An asparagine in a loop of the target, a DUF2271 domain-containing protein from Chloroflexota, drew most of the starting nanobody's CDR2 contacts.

Target sequence: MLRLTLYWQAQKEMEASYKVFTHLLDENSRLWGQKDDIPCKGRHPTTEWLPGEVVVDEYEIAVKPDAPSGEYVLEVGMYDAATGERLPVYINGQRSPGDRVLLEPSIVVKRQGEG

Starting nanobody: QVQLQESGGGLVQAGDSLRLSCAASGRTFDVPIMGWFRQAPGKEREFVAASSRSTFYADSVKGRFTISRNNAKNTVYLQMNSLKPEDTAVYYCVALDVLSPDGDLVPPSKVYWGQGTQVTVSS

A model of the two together, with the target as the first chain:
């Protein structure tokens, strides 16, 4: 089980309610953990965010029990659940490939008592 | 946008080999996985093989099919050996950003499909 805390800040009012995706990916972009939700476990949709407000958004992400030991990365972003389209993501003014943020540092998954 | 063009399908006899090719063009850097799905008549589309940093295969083709990739040409190949009538299907090239370990598509994701190429294996 991974615990993730995200801090969001709206720069403008949003007219649509977006979901957050959280994906635990291995080096081959295969998914070994996922938790998607409307922010704050559904209690604080993006349409309610005020400009300048910091929203604290927590996720518990179950890791598949057969996930191999190794390094993983969390990717996060937002999407329109009705269309499946990810919101564009820009990092330092440049569009992020795949419209996601790759969180640092990478996550080490250890199986079978490696420690 | 990504466009995929398959080639190499055809009619062969059981036990024969066939090699499929798929060339990608467009903005391919945000879809790191290339691979193949297939759809037999009356069945749902199923995962066959994928390549990213390493390769993955459906259990039904493991040991018989080999996926390979030429990154300089943005091209993926599927070498299909020891073909069986059960391999008869339309084979679709796919480019995508995230895949489950079971070969399932994961929304939200970017997925691009080729038009498909028919492979028919007669007994």

Residues were numbered sequentially along each chain, not by an antibody scheme. The asparagine was target N28. The binder's CDR3 ran along the same loop and reached target F21, Y79 and R86, while CDR1 lay against target S29, P97 and G98. All structures and outcomes were predicted by computation, and none was checked by experiment. Each trial modified the best design so far, called the reference, and was compared with it.

## Trial 1: position 99

Changing L to T at position 99, in CDR3, ranked far worse. The leucine had formed backbone-to-backbone hydrogen bonds with target S29 and L31, whereas the variant could not be placed reliably on the target. Threonine branches close to the main chain and may have disturbed that pairing.

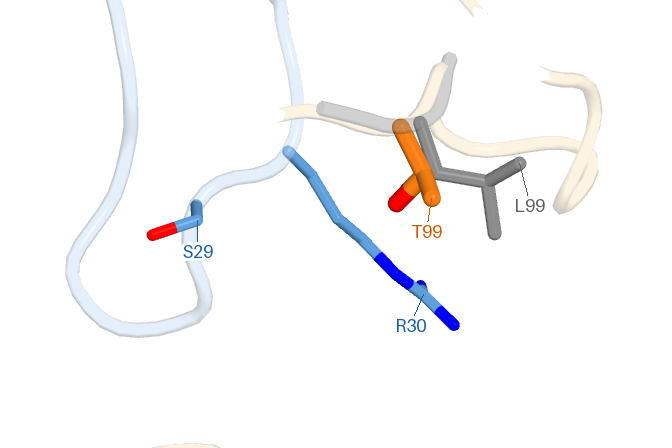
L to T at binder position 99, with the old side chain in gray, the new one in orange and target S29 and R30 in blue. Only one of the repeated predictions is pictured each time, with dashes for its possible hydrogen bonds; the text goes by what most predictions agree on, which may be fewer bonds.

## Trial 2: position 101

With P to E at position 101 in CDR3, the design ranked worse. Glutamate gained a salt bridge with target K64 but sat near the like-charged target D66. Both this position and binder V98 lost contact with target L31, suggesting that the charge pair did not repay the lost nonpolar packing.

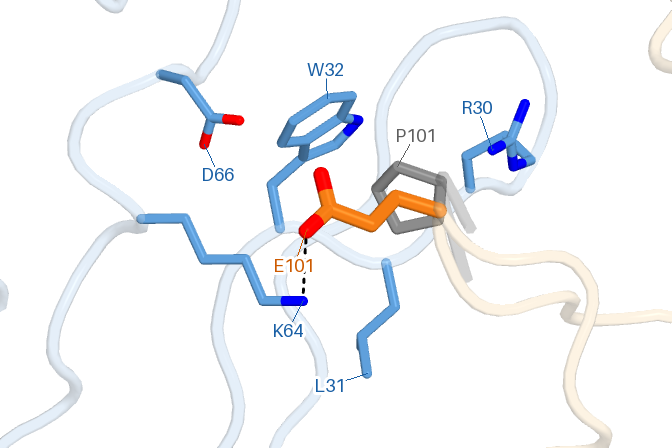
P to E at position 101, with target R30, L31, W32, K64 and D66.

## Trial 3: position 109

S to G at position 109 in CDR3 left the ranking about the same, and the reference was retained. Serine had only grazed target G84 and R86, and glycine grazed R86. Binder K110 lost its salt bridge with target D99 and its packing on target G98, but also an unfavorable approach to target R95.

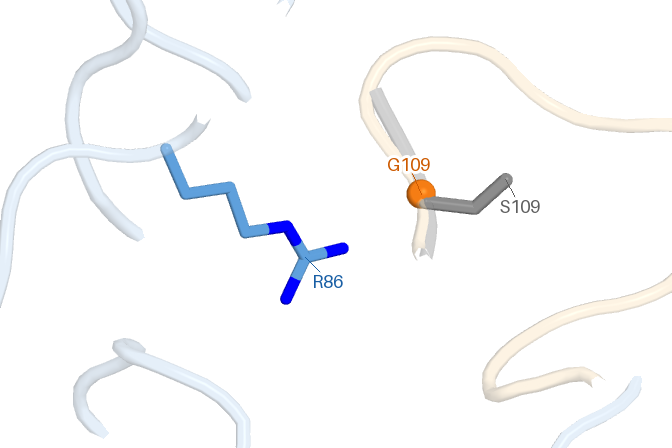
S to G at position 109, beside target R86.

## Trial 4: position 56

The substitution F to P at position 56, in CDR2, ranked far worse. Phenylalanine had rested against target N28 and R30, and no dependable complex emerged with proline. Removing the aromatic face and constraining the backbone may both have contributed.

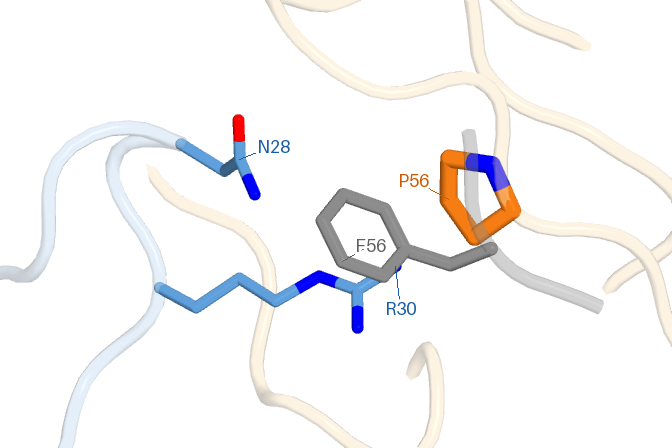
F to P at position 56, with target N28 and R30.

## Trial 5: position 99

L to F at position 99 ranked worse. Phenylalanine preserved the main-chain bonds and added packing on target R30, and new polar contacts reached target K64 and Q34. However, binder D30 left target P97, and binder S52 and P101 lost hydrogen bonds to target N28 and R30, respectively. The ring may have shifted the surrounding loops.

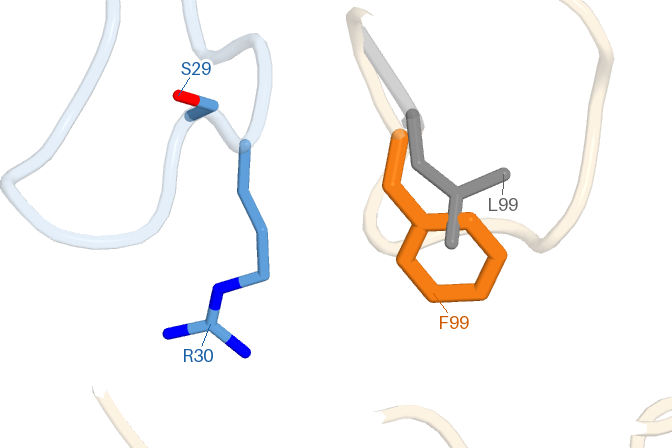
L to F at position 99, with target S29 and R30.

## Trial 6: position 52

Replacing S with T at position 52 in CDR2 gave a design that ranked worse. Threonine still touched and hydrogen-bonded to target N28, but lacked serine's bond to that residue's backbone. Its extra methyl group may have crowded the site.

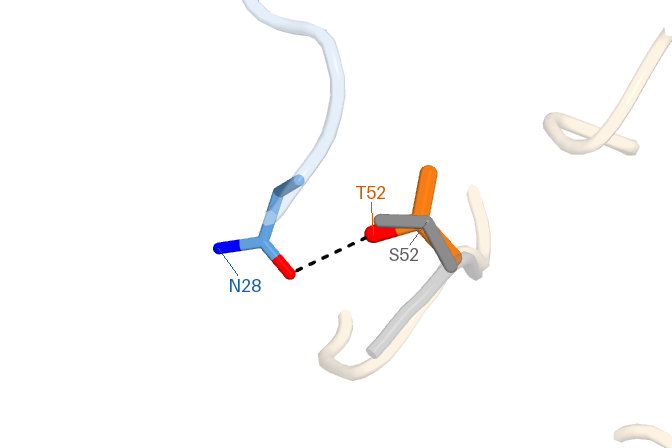
S to T at position 52, beside target N28.

## Trial 7: position 56

F to D at position 56 ranked worse. Aspartate exchanged the ring's packing on target N28 and R30 for a salt bridge with R30, and binder S52 and P101 lost hydrogen bonds to those residues. A broad surface apparently suited this spot better than a complementary charge.

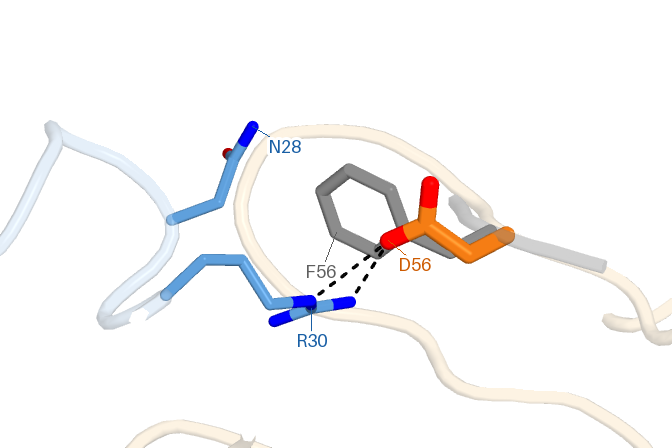
F to D at position 56, with target N28 and R30.

## Trial 8: position 109

After S to Q at position 109, the design ranked worse. Glutamine only brushed target R86, and binder K110 moved away from target R95 and D99. Glycine had lost the same salt bridge without penalty, so the contacts did not explain the decline.

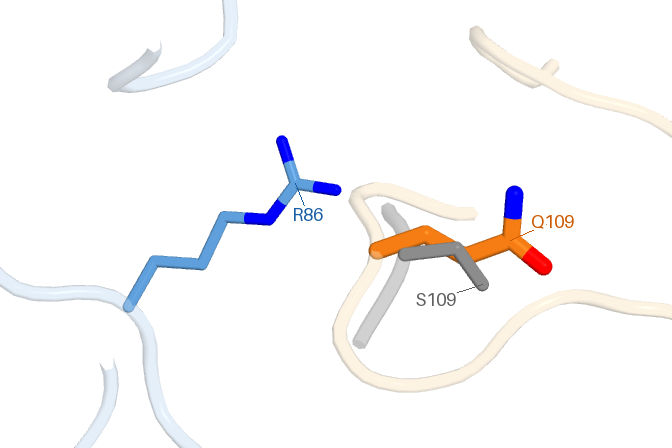
S to Q at position 109, beside target R86.

## Trial 9: position 52

S to A at position 52 ranked better and became the reference. Alanine stayed against target N28 without serine's hydrogen bonds, and binder P101 lost its backbone bond to target R30. Taken with the threonine result, this suggested that a small side chain mattered more here than a hydroxyl.

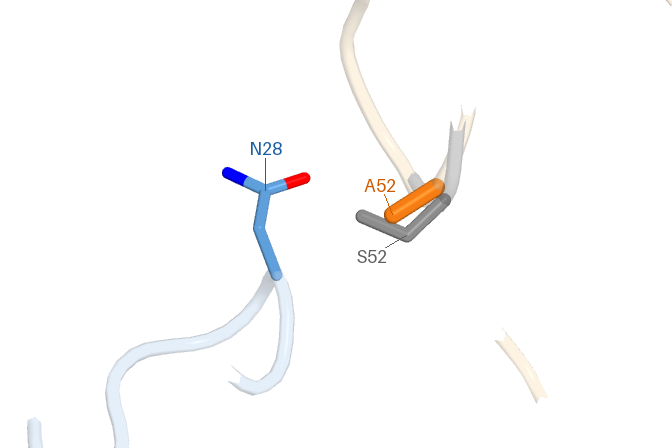
S to A at position 52, beside target N28.

## Trial 10: position 97

The design with D to N at position 97, in CDR3, ranked better and was carried forward. Aspartate's salt bridge with target R86 gave way to glancing contacts with target S29, R86 and G98, while binder P108 gained packing on target H23. A neutral amide may have been easier than a charge to shield from water at the interface.

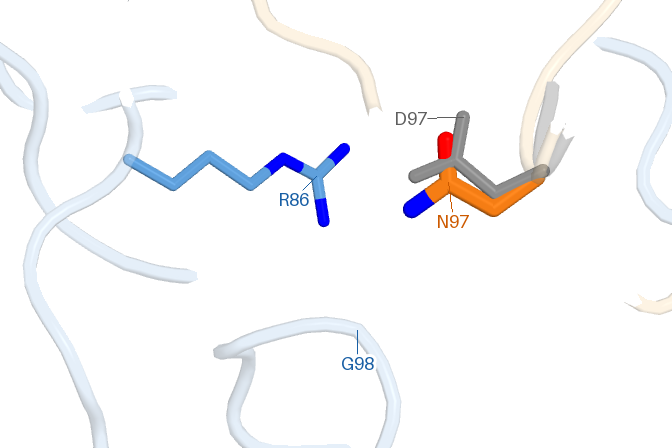
D to N at position 97, with target R86 and G98.

## Trial 11: position 53

R to V at position 53 in CDR2 ranked about level with the reference and was not adopted. Valine kept the packing on target E27 and the backbone bond to target N28, while binder S54 gained a bond to N28. The salt bridge that arginine made with E27 in this reference appeared dispensable.

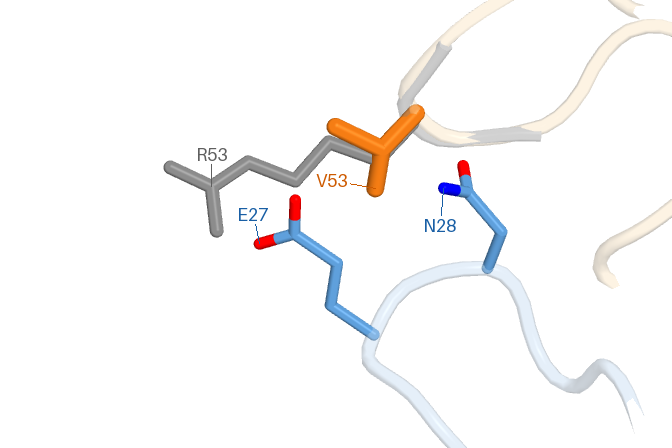
R to V at position 53, with target E27 and N28.

## Trial 12: positions 29, 99 and 107

Together, F to Y at position 29, L to A at position 99 and P to S at position 107 ranked worse. In CDR1, tyrosine still lay against target P97. In CDR3, alanine preserved the backbone bonds to target S29 and L31, and serine the one to target Q34. These contacts did not account for the decline, and no single substitution could be blamed.

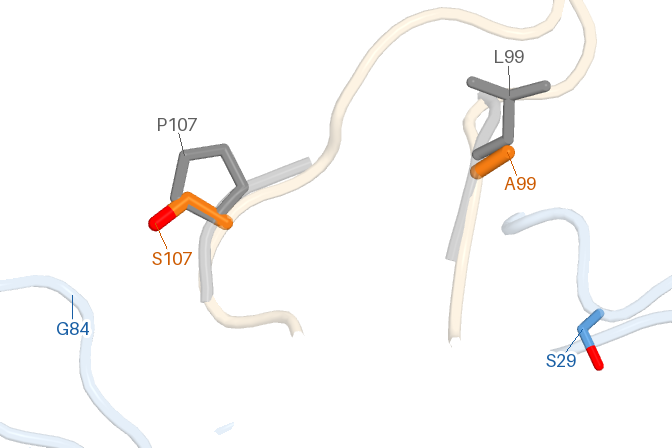
L to A at position 99 and P to S at position 107, with target S29 and G84.

## Trial 13: position 33

I to N at position 33, in CDR1, ranked far worse. Isoleucine had packed against target S29, and asparagine hydrogen-bonded to it instead. Nonpolar bulk was probably needed here, either to fill the interface or to support the binder's loops.

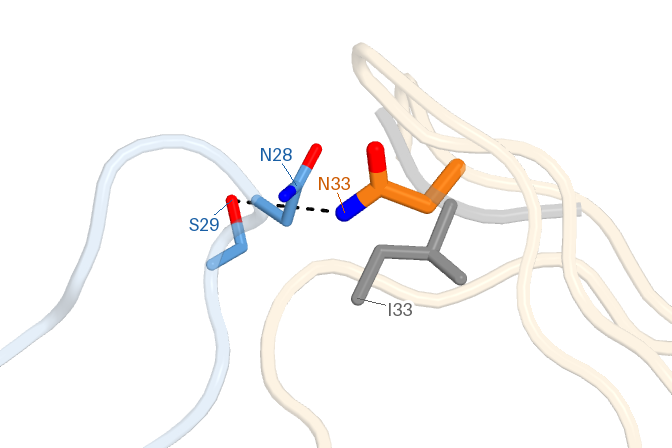
I to N at position 33, with target N28 and S29.

## Trial 14: positions 56, 107 and 108

Combining F to W at position 56, P to T at position 107 and P to A at position 108 gave a design that ranked better and became the reference. Tryptophan maintained aromatic packing on target N28 and R30. Threonine lost the backbone bond to target Q34 and only skimmed target Y79 and G84. Alanine no longer packed against target H23 or R86, but kept F21, Y79 and the backbone bond to R86. Binder D30 and S54 gained contacts with target G98 and N28, respectively. A larger ring or a freer CDR3 might have helped, but neither was tried alone.

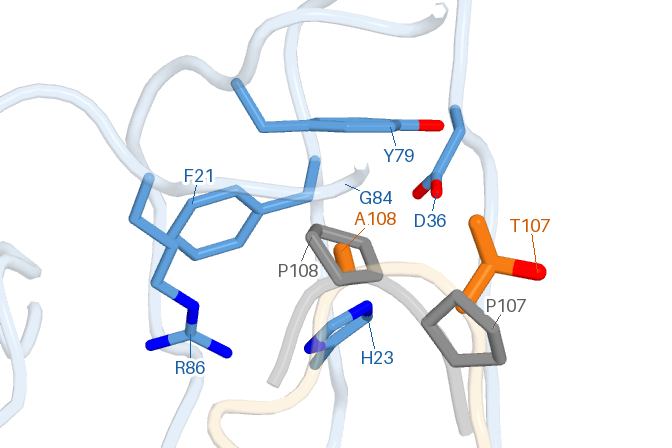
P to T at position 107 and P to A at position 108, with target F21, H23, D36, Y79, G84 and R86.

## Trial 15: positions 33, 97 and 98

I to V at position 33, N to E at position 97 and V to I at position 98 jointly ranked far worse. The variant's placement was too uncertain to assign contacts. In the reference, binder I33 had met target S29, and binder V98 had met target L25 and L31. Altered packing or the restored charge at position 97 could have been responsible, but their effects were not separable.

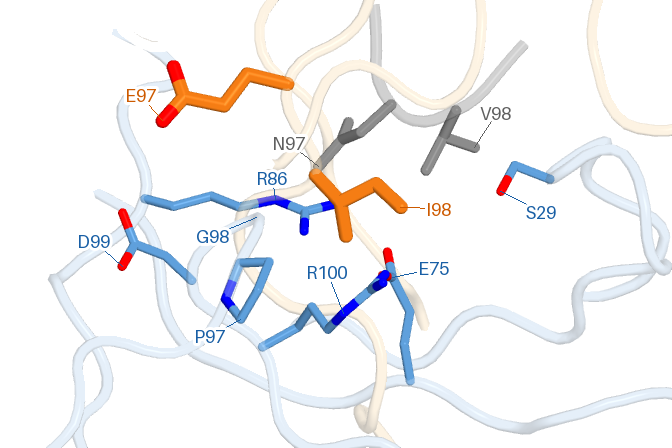
N to E at position 97 and V to I at position 98, overlaid on the reference pose, with target residues including S29, E75, R86 and D99.

## Trial 16: position 53

On the updated reference, R to V at position 53 again ranked about the same and was not kept. Both side chains touched target E27, and the backbone bond to target N28 persisted, consistent with a position that tolerated either residue.

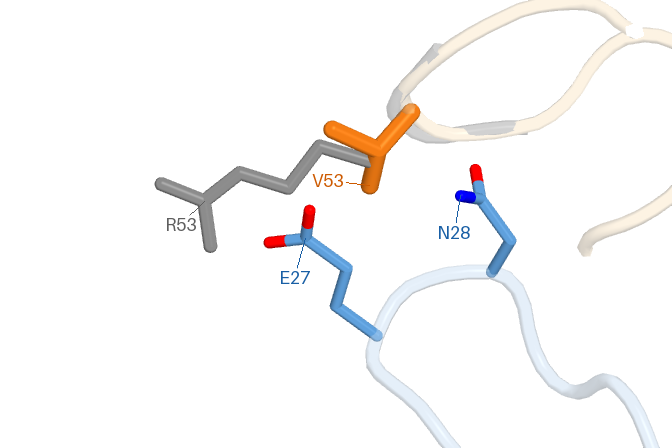
R to V at position 53 in the updated reference, with target E27 and N28.

## The resulting design

The best design came from trial 14 and ranked far better than the start, with a confidently predicted interface. It carried A52, W56, N97, T107 and A108.

Final sequence: QVQLQESGGGLVQAGDSLRLSCAASGRTFDVPIMGWFRQAPGKEREFVAASARSTWYADSVKGRFTISRNNAKNTVYLQMNSLKPEDTAVYYCVALNVLSPDGDLVTASKVYWGQGTQVTVSS

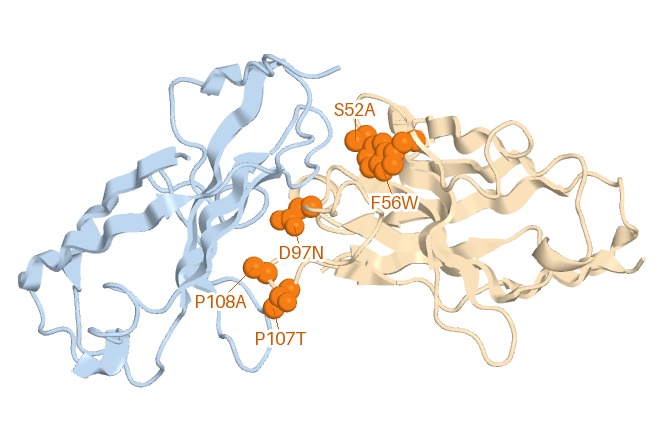
The final complex, with the target in pale blue, the binder in pale orange and side chains that differ from the start as orange spheres.

The predictions favored a binder that enclosed the target loop from E27 to L31 through backbone hydrogen bonds and close packing. Around target N28, S29 and R30, they preferred a small alanine at binder position 52, an aromatic ring at 56 and nonpolar isoleucine at 33. In CDR3, leucine fared best at 99, where the main chain paired with target S29 and L31. Binder V98, P101 and V106 covered target L31, and A108 met target F21 and Y79. Neutral asparagine was preferred at 97, while 53 accepted arginine or valine.

The models disfavored trading packing for a salt bridge or hydrogen bond at binder positions 33, 56 and 101. They also argued against threonine at 52, threonine or phenylalanine at 99, proline at 56 and glutamine at 109.